Client: How does a binder grip a site that combines an exposed strand edge, a partly greasy helix and a cluster of charged side chains? My target is a Roadblock/LAMTOR2 domain-containing protein from the Hyaloscypha hepaticicola/Rhizoscyphus ericae species complex.

The target sequence is: MQNSSSNFSQTLERLSSKPGVIASLVIDRSSNALLKSTGSFTFWNASTSTSTPTPAGNASSTNGIVPETSTADSGTSFATTILGYVASTSGLVRHMDSEDDLKLLRVRTKKHEIVIVPDPKFIFVVVHEVSA

The starting minibinder, of 87 residues, is: DEKILRIRYKGGLFFFFFFDKNKLLYSDTVSFNDLYSALKRFAEIINKSFEDVDEAADQLKKLTQILIKKAKDFEIEIYFKKKKKKQ

Structure prediction before any mutation:
């Protein structure tokens, strides 16, 4: 019986050690589970501005209750979005040319670049800041 | 050496660039509502038998809708590779 856990760790460490990397994660393709995350995902929470103000229905009658928002879920929410990106992009590629598959996806914004590297077993994701 | 689709969103417009072996084969500038038409023109120009241009356009719209919510301006690069032949 072989341990299946170690192949992604060296790859993730190498990707995460590059300058400017602020976060990284590994997703298992077969289960869609987040296997490991490193770094900070606060950039993602700041981007969840749905333009809806905090509902006034949060009455103070439940003292000490933490709002439904949890910072511990930032990596999971990000991973879920990455899975959606990969699914949509893979579909786009295959519908354009049935003999092709997705090799890599880069998403750049003003402040950040997300690099998504799918392979047969995993999806590797690295987020780094854009240098001016 | 590879096929790359680059999509830049800036100022409410999408700028398409498609490269094959570092050569620009197609470019276009459209609004979000015209993404479908842009993909159809792209398919015609590269003279490929697309499996489903309608579905490809739908996937592109889904991807860009999510990104527009997260950033005002963005750029996407999609790298293609040949997949293994199946018997």
């Amino acid at each position: 019986m072989q341990n299946s856990s170690s192949n992604f760790s060296q790859t993730l460490e190498r990707l995460s050690s590059k300058p400017g990397v602020i976060a990284s994660l590994v997703i298992d393709r077969s289960s869609n589970a987040l296997l490991k995350s490193t770094g900070s995902f606060t950039f993602w929470n700041a981007s969840t501005s749905t333009s809806t103000p905090t509902p006034a229905g949060n009455a103070s009658s439940t003292n000490g209750i933490v709002p439904e928002t949890s910072t511990a879920d930032s990596g999971t929410s990000f991973a879920t979005t990455i899975l959606g990106y990969v699914a949509s992009t893979s579909g786009l590629v295959r519908h354009m040319d049935s003999e092709d598959d997705l090799k890599l996806l880069r998403v750049r914004t003003k402040k950040h670049e997300i690099v998504i590297v799918p392979d047969p077993k995993f999806i590797f994701v690295v987020v780094h800041e854009v240098s001016a | 050496d590879e096929k790359i689709l680059r999509i830049r969103y800036k100022g409410g417009l999408f700028f398409f660039f498609f490269f094959d072996k570092n050569k620009l084969l197609y470019s276009d500038t459209v609004s979000f509502n015209d993404l479908y038409s842009a993909l159809k023109r792209f398919a015609e120009i590269i003279n490929k038998s697309f499996e489903d241009v309608d579905e490809a356009a739908d996937q592109l719209k889904k991807l860009t809708q999510i990104l527009i919510k997260k950033a005002k301006d963005f750029e996407i690069e999609i790298y293609f590779k040949k997949k293994k032949k199946k018997q």

Consultant: It has to satisfy backbone hydrogen bonds and cover nonpolar surface without stranding charges away from water. Every structure and binding change here is computed, not measured. Edits are always to the binder, and each variant is built on and compared with the running best, initially your starting design.

Client: Which way does affinity move with Glu2→Trp/Glu55→Asn/Lys69→His/Ile76→Tyr?

Consultant: Downward, by prediction. Tyr76, on the binder's pairing strand, gains packing against target Leu105 and Val107. But Trp2 only rests against target Lys103, where glutamate makes a salt bridge, and Asn55 lets go of target His95. Position 69 makes no lasting contact either way. The losses may outweigh the added packing.

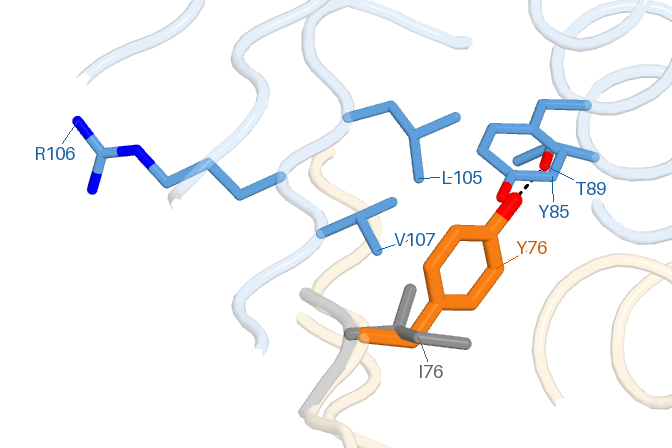
Ile76→Tyr is shown with the old side chain gray, the new one orange, and target residues, including Leu105 and Val107, blue. Only one of the repeated predictions is pictured each time, with dashes for its possible hydrogen bonds; the description keeps to bonds found in a majority of the models.

Client: How would Lys70→Gln/Glu75→Leu change engagement?

Consultant: It greatly weakens predicted engagement, leaving no reliable bound arrangement. In the running best, Lys70 lies against target Trp44, while Glu75 holds target Arg108 through both backbone pairing and a salt bridge. Leucine cannot supply that charge, a plausible cost, although the edits are not separated here.

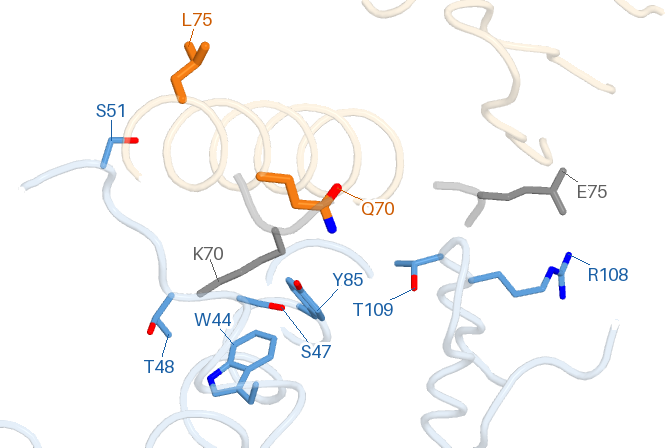
Lys70→Gln/Glu75→Leu is overlaid on the earlier pose, near target Trp44 and Arg108.

Client: Predict the consequence of Glu55→Pro/Leu60→Ile/Leu63→Phe/Lys83→Ala.

Consultant: Probably weaker engagement. Phe63 reaches target Thr81 as well as Tyr85, but positions 55 and 60, on the same binder helix, lose target His95 and Leu92. Proline and branched isoleucine may unsettle that helix. In the tail, Ala83 keeps the backbone bond to target Glu99 but loses lysine's hydrogen bond to target Ser98.

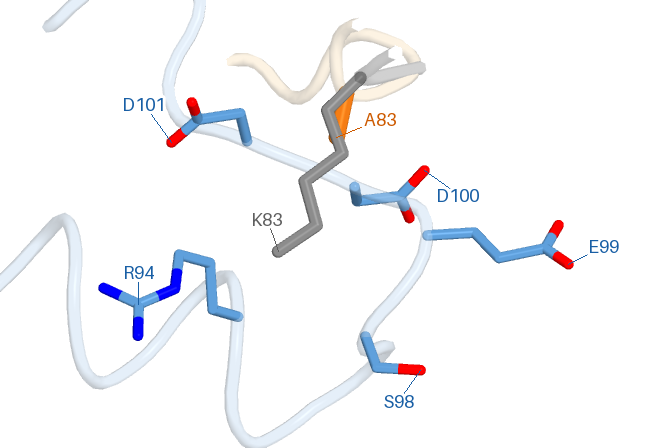
Lys83→Ala appears beside target Ser98, Glu99 and Asp100.

Client: Does Phe50→Tyr/Leu63→Val/Lys82→Leu/Lys83→Phe strengthen binding?

Consultant: No, predicted binding gets weaker. Loop residue 50 leaves target Met96, though Val63 still meets target Tyr85. Replacing the lysines removes a salt bridge to target Glu99 and the hydrogen bond to target Ser98. Two greasy side chains may be a poor exchange beside this acidic stretch.

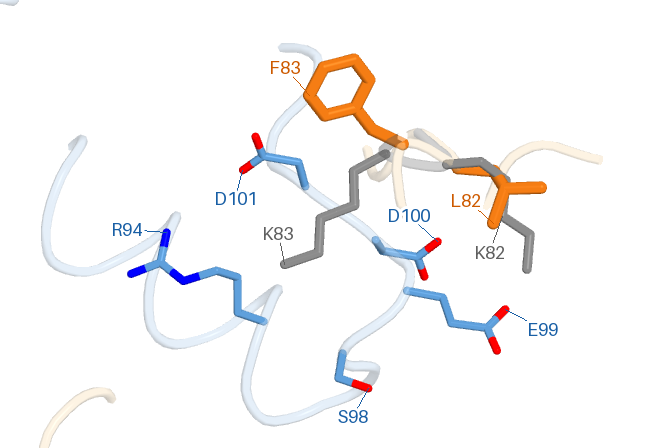
Lys82→Leu/Lys83→Phe is shown with target Glu99, Asp100 and Asp101.

Client: Where does affinity go with Glu75→Val/Glu77→Trp/Tyr79→Glu/Phe80→Asn?

Consultant: Sharply downward in the prediction, with no dependable placement. All four sit on the pairing strand. Tyr79 normally lies across target Lys103, Leu104 and Arg106, and Phe80 against target Val93, Met96 and Asp100. Removing both rings plausibly strips away packing that supports the backbone pairing, though the other edits may contribute.

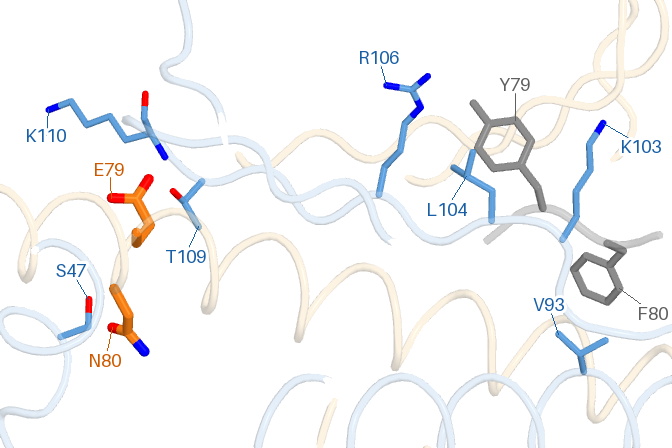
Tyr79→Glu/Phe80→Asn is superimposed on the earlier pose, with target Val93, Lys103, Leu104 and Arg106.

Client: What would Ile66→Gln/Lys70→Gln do to engagement?

Consultant: It strengthens modelled engagement, and both edits enter the running best. On the binder's second helix, Gln66 keeps the contact with target Tyr85, while Gln70 keeps target Trp44 and adds a hydrogen bond to target Ser47. Binder Ile76 also settles against target Val107. Glutamine may suit these spots because it can lean on a ring while offering water a polar tip.

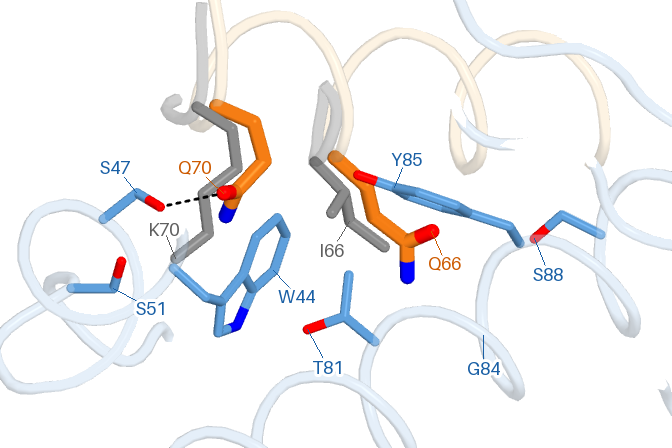
Ile66→Gln/Lys70→Gln appears with target Trp44, Ser47 and Tyr85.

Client: What do you predict for Ile76→Gln/Lys82→Asn?

Consultant: Probably much weaker engagement, and no trustworthy complex emerges. Lys82 only grazes target Glu99 and Asp100 in the running best, whereas Ile76 sits against target Val107. Putting an amide into that nonpolar contact is the likelier problem, but this pair cannot prove it.

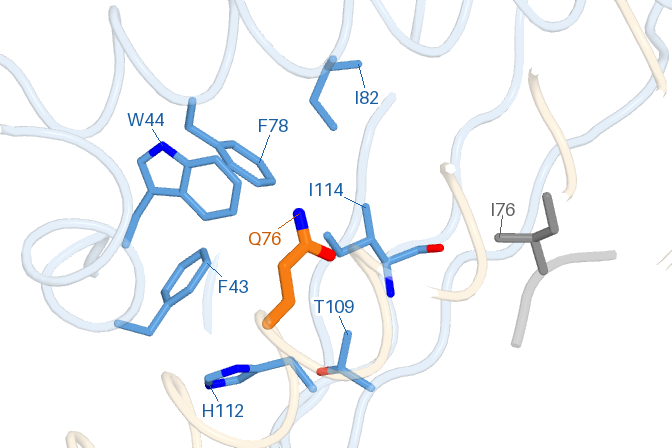
Ile76→Gln is overlaid on the earlier pose, with target Phe43, Trp44, Phe78 and Ile82.

Client: Does Phe16→Ile/Gln70→Lys tighten binding?

Consultant: No, computed binding stays about the same, so the running best keeps Phe16 and Gln70. Position 16, on the binder's second strand, has no stable target contact. Lys70 still meets target Trp44 but lacks the bond to target Ser47. That bond therefore looks dispensable, which suggests Gln66 may matter more in the earlier gain.

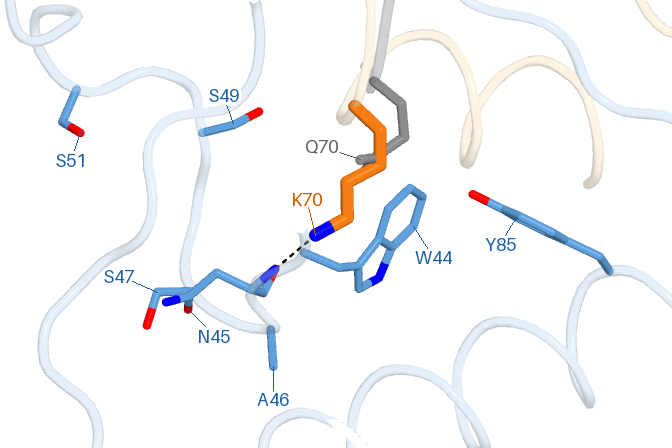
Gln70→Lys is shown near target Trp44 and Ser47.

Client: Which direction does affinity take with Leu5→Arg/Leu39→Ser/Phe50→Leu/Lys62→Arg?

Consultant: Steeply downward, as modelled, without a credible docking. Of the original residues, only Phe50 makes a firm contact, with target Met96. Leu39 and Lys62 merely brush the target, and Leu5 has no steady partner there. The contacts explain little; polar replacements for two leucines might damage the binder's own core.

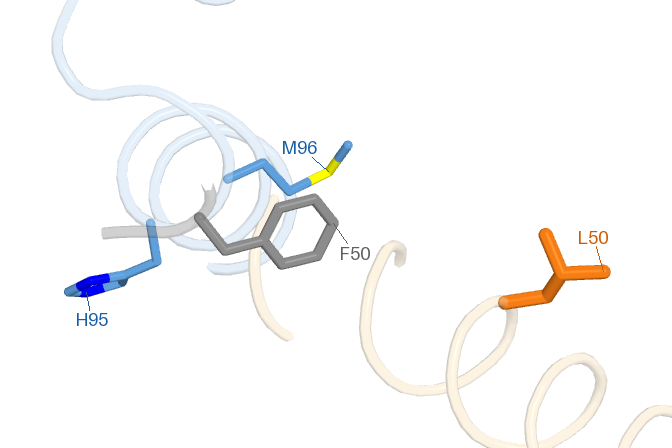
Phe50→Leu is placed on the earlier pose beside target His95 and Met96.

Client: How would engagement respond to Phe42→Leu/Ile78→Glu?

Consultant: It is predicted to weaken greatly, and the binder's position becomes uncertain. Phe42, on the first helix, normally touches target Met96, and Ile78, on the pairing strand, touches target Thr89. Glutamate would bring a charge into largely nonpolar surroundings, a likely penalty, though its effect is not isolated.

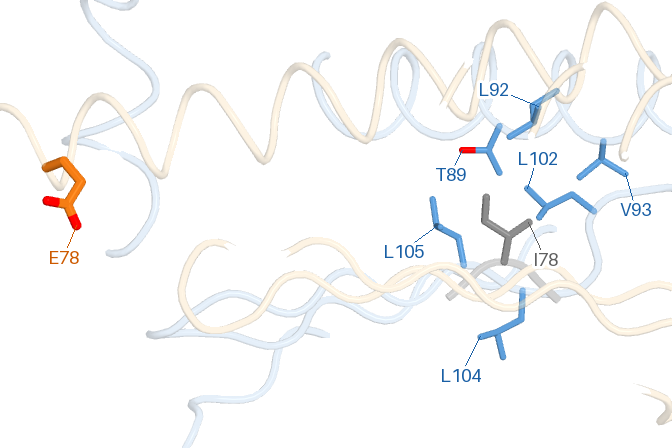
Ile78→Glu is overlaid on the earlier pose among target Thr89, Leu92, Val93 and Leu105.

Client: Predict the effect of Phe42→Ile/Asp52→Gln/Lys81→Glu/Lys82→Tyr.

Consultant: Probably stronger engagement, and all four edits join the running best. Gln52 trades a backbone-to-backbone bond with target His95 for packing and another hydrogen bond to it. Ile42 retains target Met96, which gains binder Ala56 as a partner while losing binder Phe50 and Phe80. Glu81 preserves backbone pairing with target Asp101 and lies against target Lys103, where a negative charge may be more comfortable. Tyr82 rests on target Glu99. No single edit can take the credit.

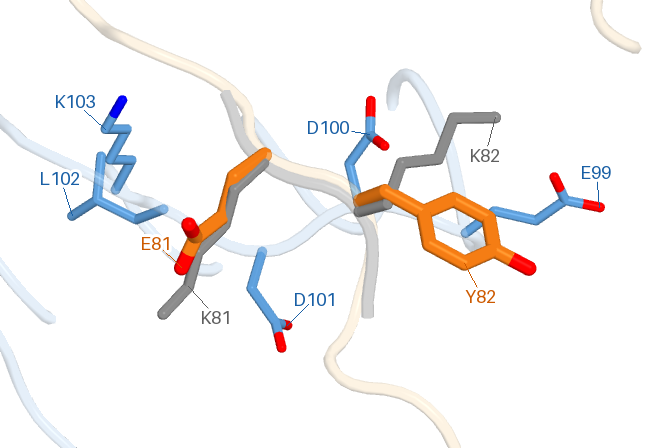
Lys81→Glu/Lys82→Tyr appears alongside target Glu99, Asp101 and Lys103.

Client: Is binding stronger with Gln59→Gly/Gln70→Pro/Glu81→Ser/Lys83→Arg?

Consultant: No, it is expected to be far weaker. Gly59 gives up target Ser88, Gly91 and Leu92, and Pro70 gives up target Trp44. Both residues also tend to destabilize helices. Ser81 keeps its backbone pairing and Arg83 gains a salt bridge to target Asp101, but the arginine also approaches the like charge of target Arg94.

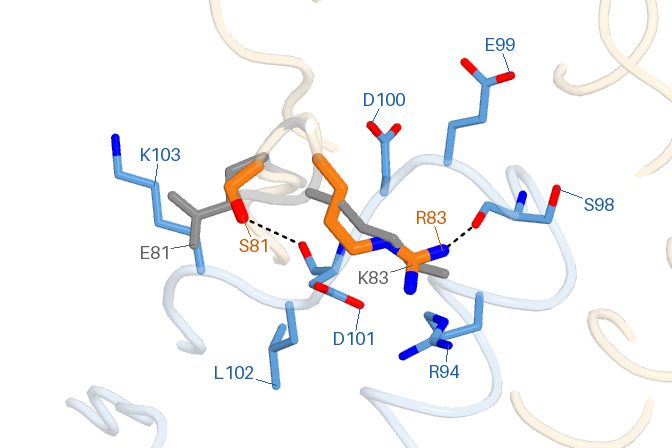
Glu81→Ser/Lys83→Arg is shown with target Arg94, Asp101 and Lys103.

Client: How does affinity move with Lys3→Asn/Leu39→Ile/Ile76→Phe/Tyr82→Arg?

Consultant: Far downward, by prediction. Asn3 loses the salt bridges to target Asp97 and Asp100, and Ile39 only skims target Leu92 and Met96, which Leu39 now contacts well. Arg82 bridges to those same aspartates and to target Glu99, and Phe76 adds target Leu105. Evidently new contacts need not compensate for disturbing an existing fit.

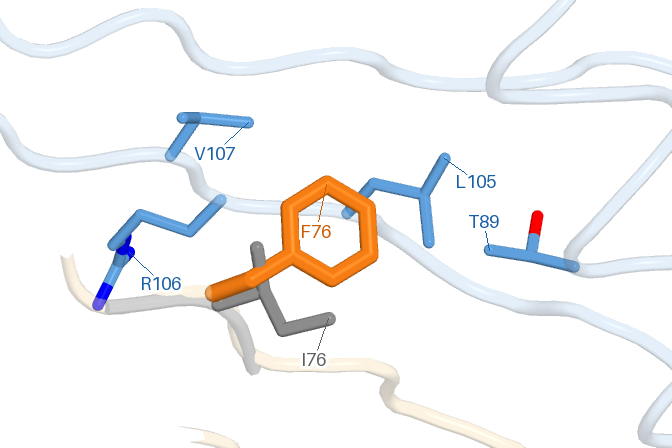
Ile76→Phe appears beside target Leu105 and Val107.

Client: How would Leu60→Gln/Leu63→Phe/Glu75→Phe/Glu81→Lys alter engagement?

Consultant: It severely weakens computed engagement, leaving no convincing bound structure. In the running best, Leu60 and Leu63 cover target Leu92 and Tyr85, while Glu75 and Glu81 pair with the target backbone at Arg108 and Asp101. Disturbing the helix packing while removing two acids near basic target residues could hurt on both fronts.

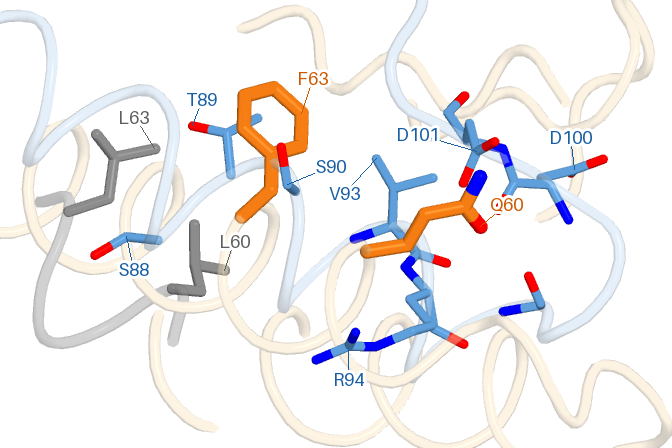
Leu60→Gln/Leu63→Phe is superimposed on the earlier pose, with target Ser88, Thr89 and Val93.

Client: What should I expect from Glu2→Arg/Leu63→Tyr?

Consultant: Much weaker predicted engagement. Arg2 loses the salt bridge to target Lys103, whose charge it now shares. Tyr63 extends to target Thr81 and Gly84, while binder Lys48 and Glu55 lose target Asp97 and His95, and the first helix makes new contacts with target Met96. The larger ring may shift how the binder sits, though the charge reversal could matter as much.

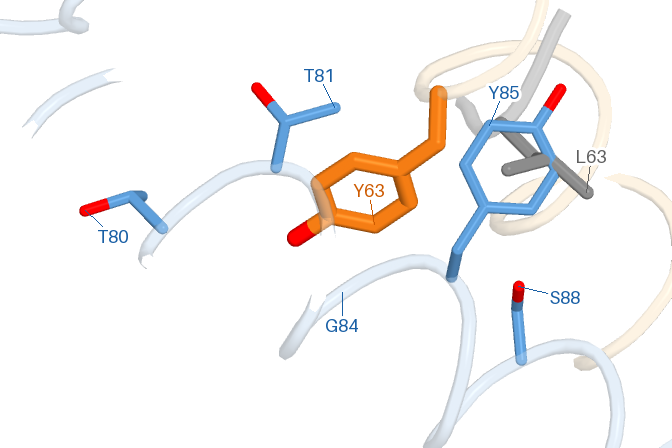
Leu63→Tyr is shown near target Thr81, Gly84 and Tyr85, with the old binder laid onto the new pose.

Client: Does Glu55→Arg/Leu67→Asp strengthen binding?

Consultant: No, modelled binding gets far weaker. Arg55 still lies against target His95, but Asp67 scarcely reaches target Tyr85. A short, charged side chain is probably a poor substitute for leucine against that ring, although arginine may share the blame.

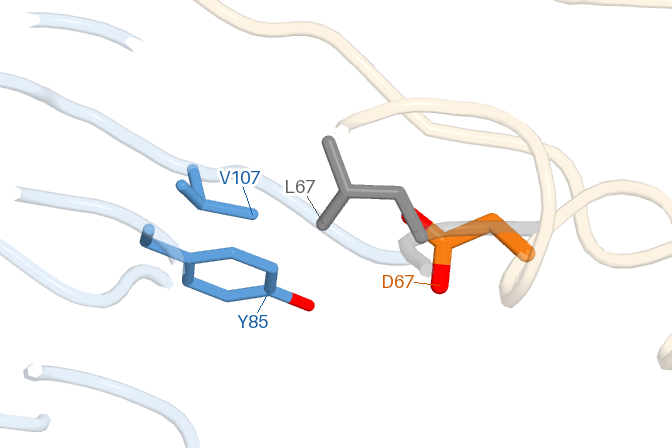
Leu67→Asp appears with target Tyr85 and Val107.

Client: Which design is best overall?

Consultant: The one carrying Phe42→Ile/Asp52→Gln/Ile66→Gln/Lys70→Gln/Lys81→Glu/Lys82→Tyr. It is predicted to bind better than the start, with a confidently modelled interface.

Its sequence is: DEKILRIRYKGGLFFFFFFDKNKLLYSDTVSFNDLYSALKRIAEIINKSFEQVDEAADQLKKLTQQLIKQAKDFEIEIYFEYKKKKQ

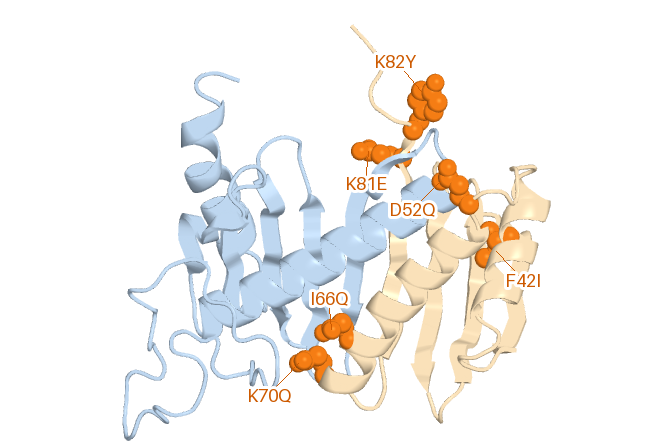
The final complex shows the target in pale blue and the binder in pale orange, with side chains that differ from the start as orange spheres.

Client: What does this target want from a binder?

Consultant: The predictions favor a strand, binder residues 75 to 81, paired with the target's edge from Asp101 to Arg108. It carries nonpolar Ile76 and Ile78, aromatic Tyr79 and Phe80, and glutamates at its ends. Alongside it, binder leucines 39, 60, 63 and 67 and Ile42 cover target Tyr85, Leu92 and Met96, while glutamine suits binder positions 52, 59, 66 and 70, the last also accepting lysine.

They also favor matched charges around that core: binder Glu2 by target Lys103, and binder Lys3, Lys48 and Lys83 by the target's acidic stretch. Because the edits come in groups, preferences for single residues remain inferences. Still, the predictions argue against polar or charged residues in the nonpolar contacts, aromatic rings at binder positions 63 and 76, greasy replacements for binder Glu75, and proline or glycine in the binder's second helix.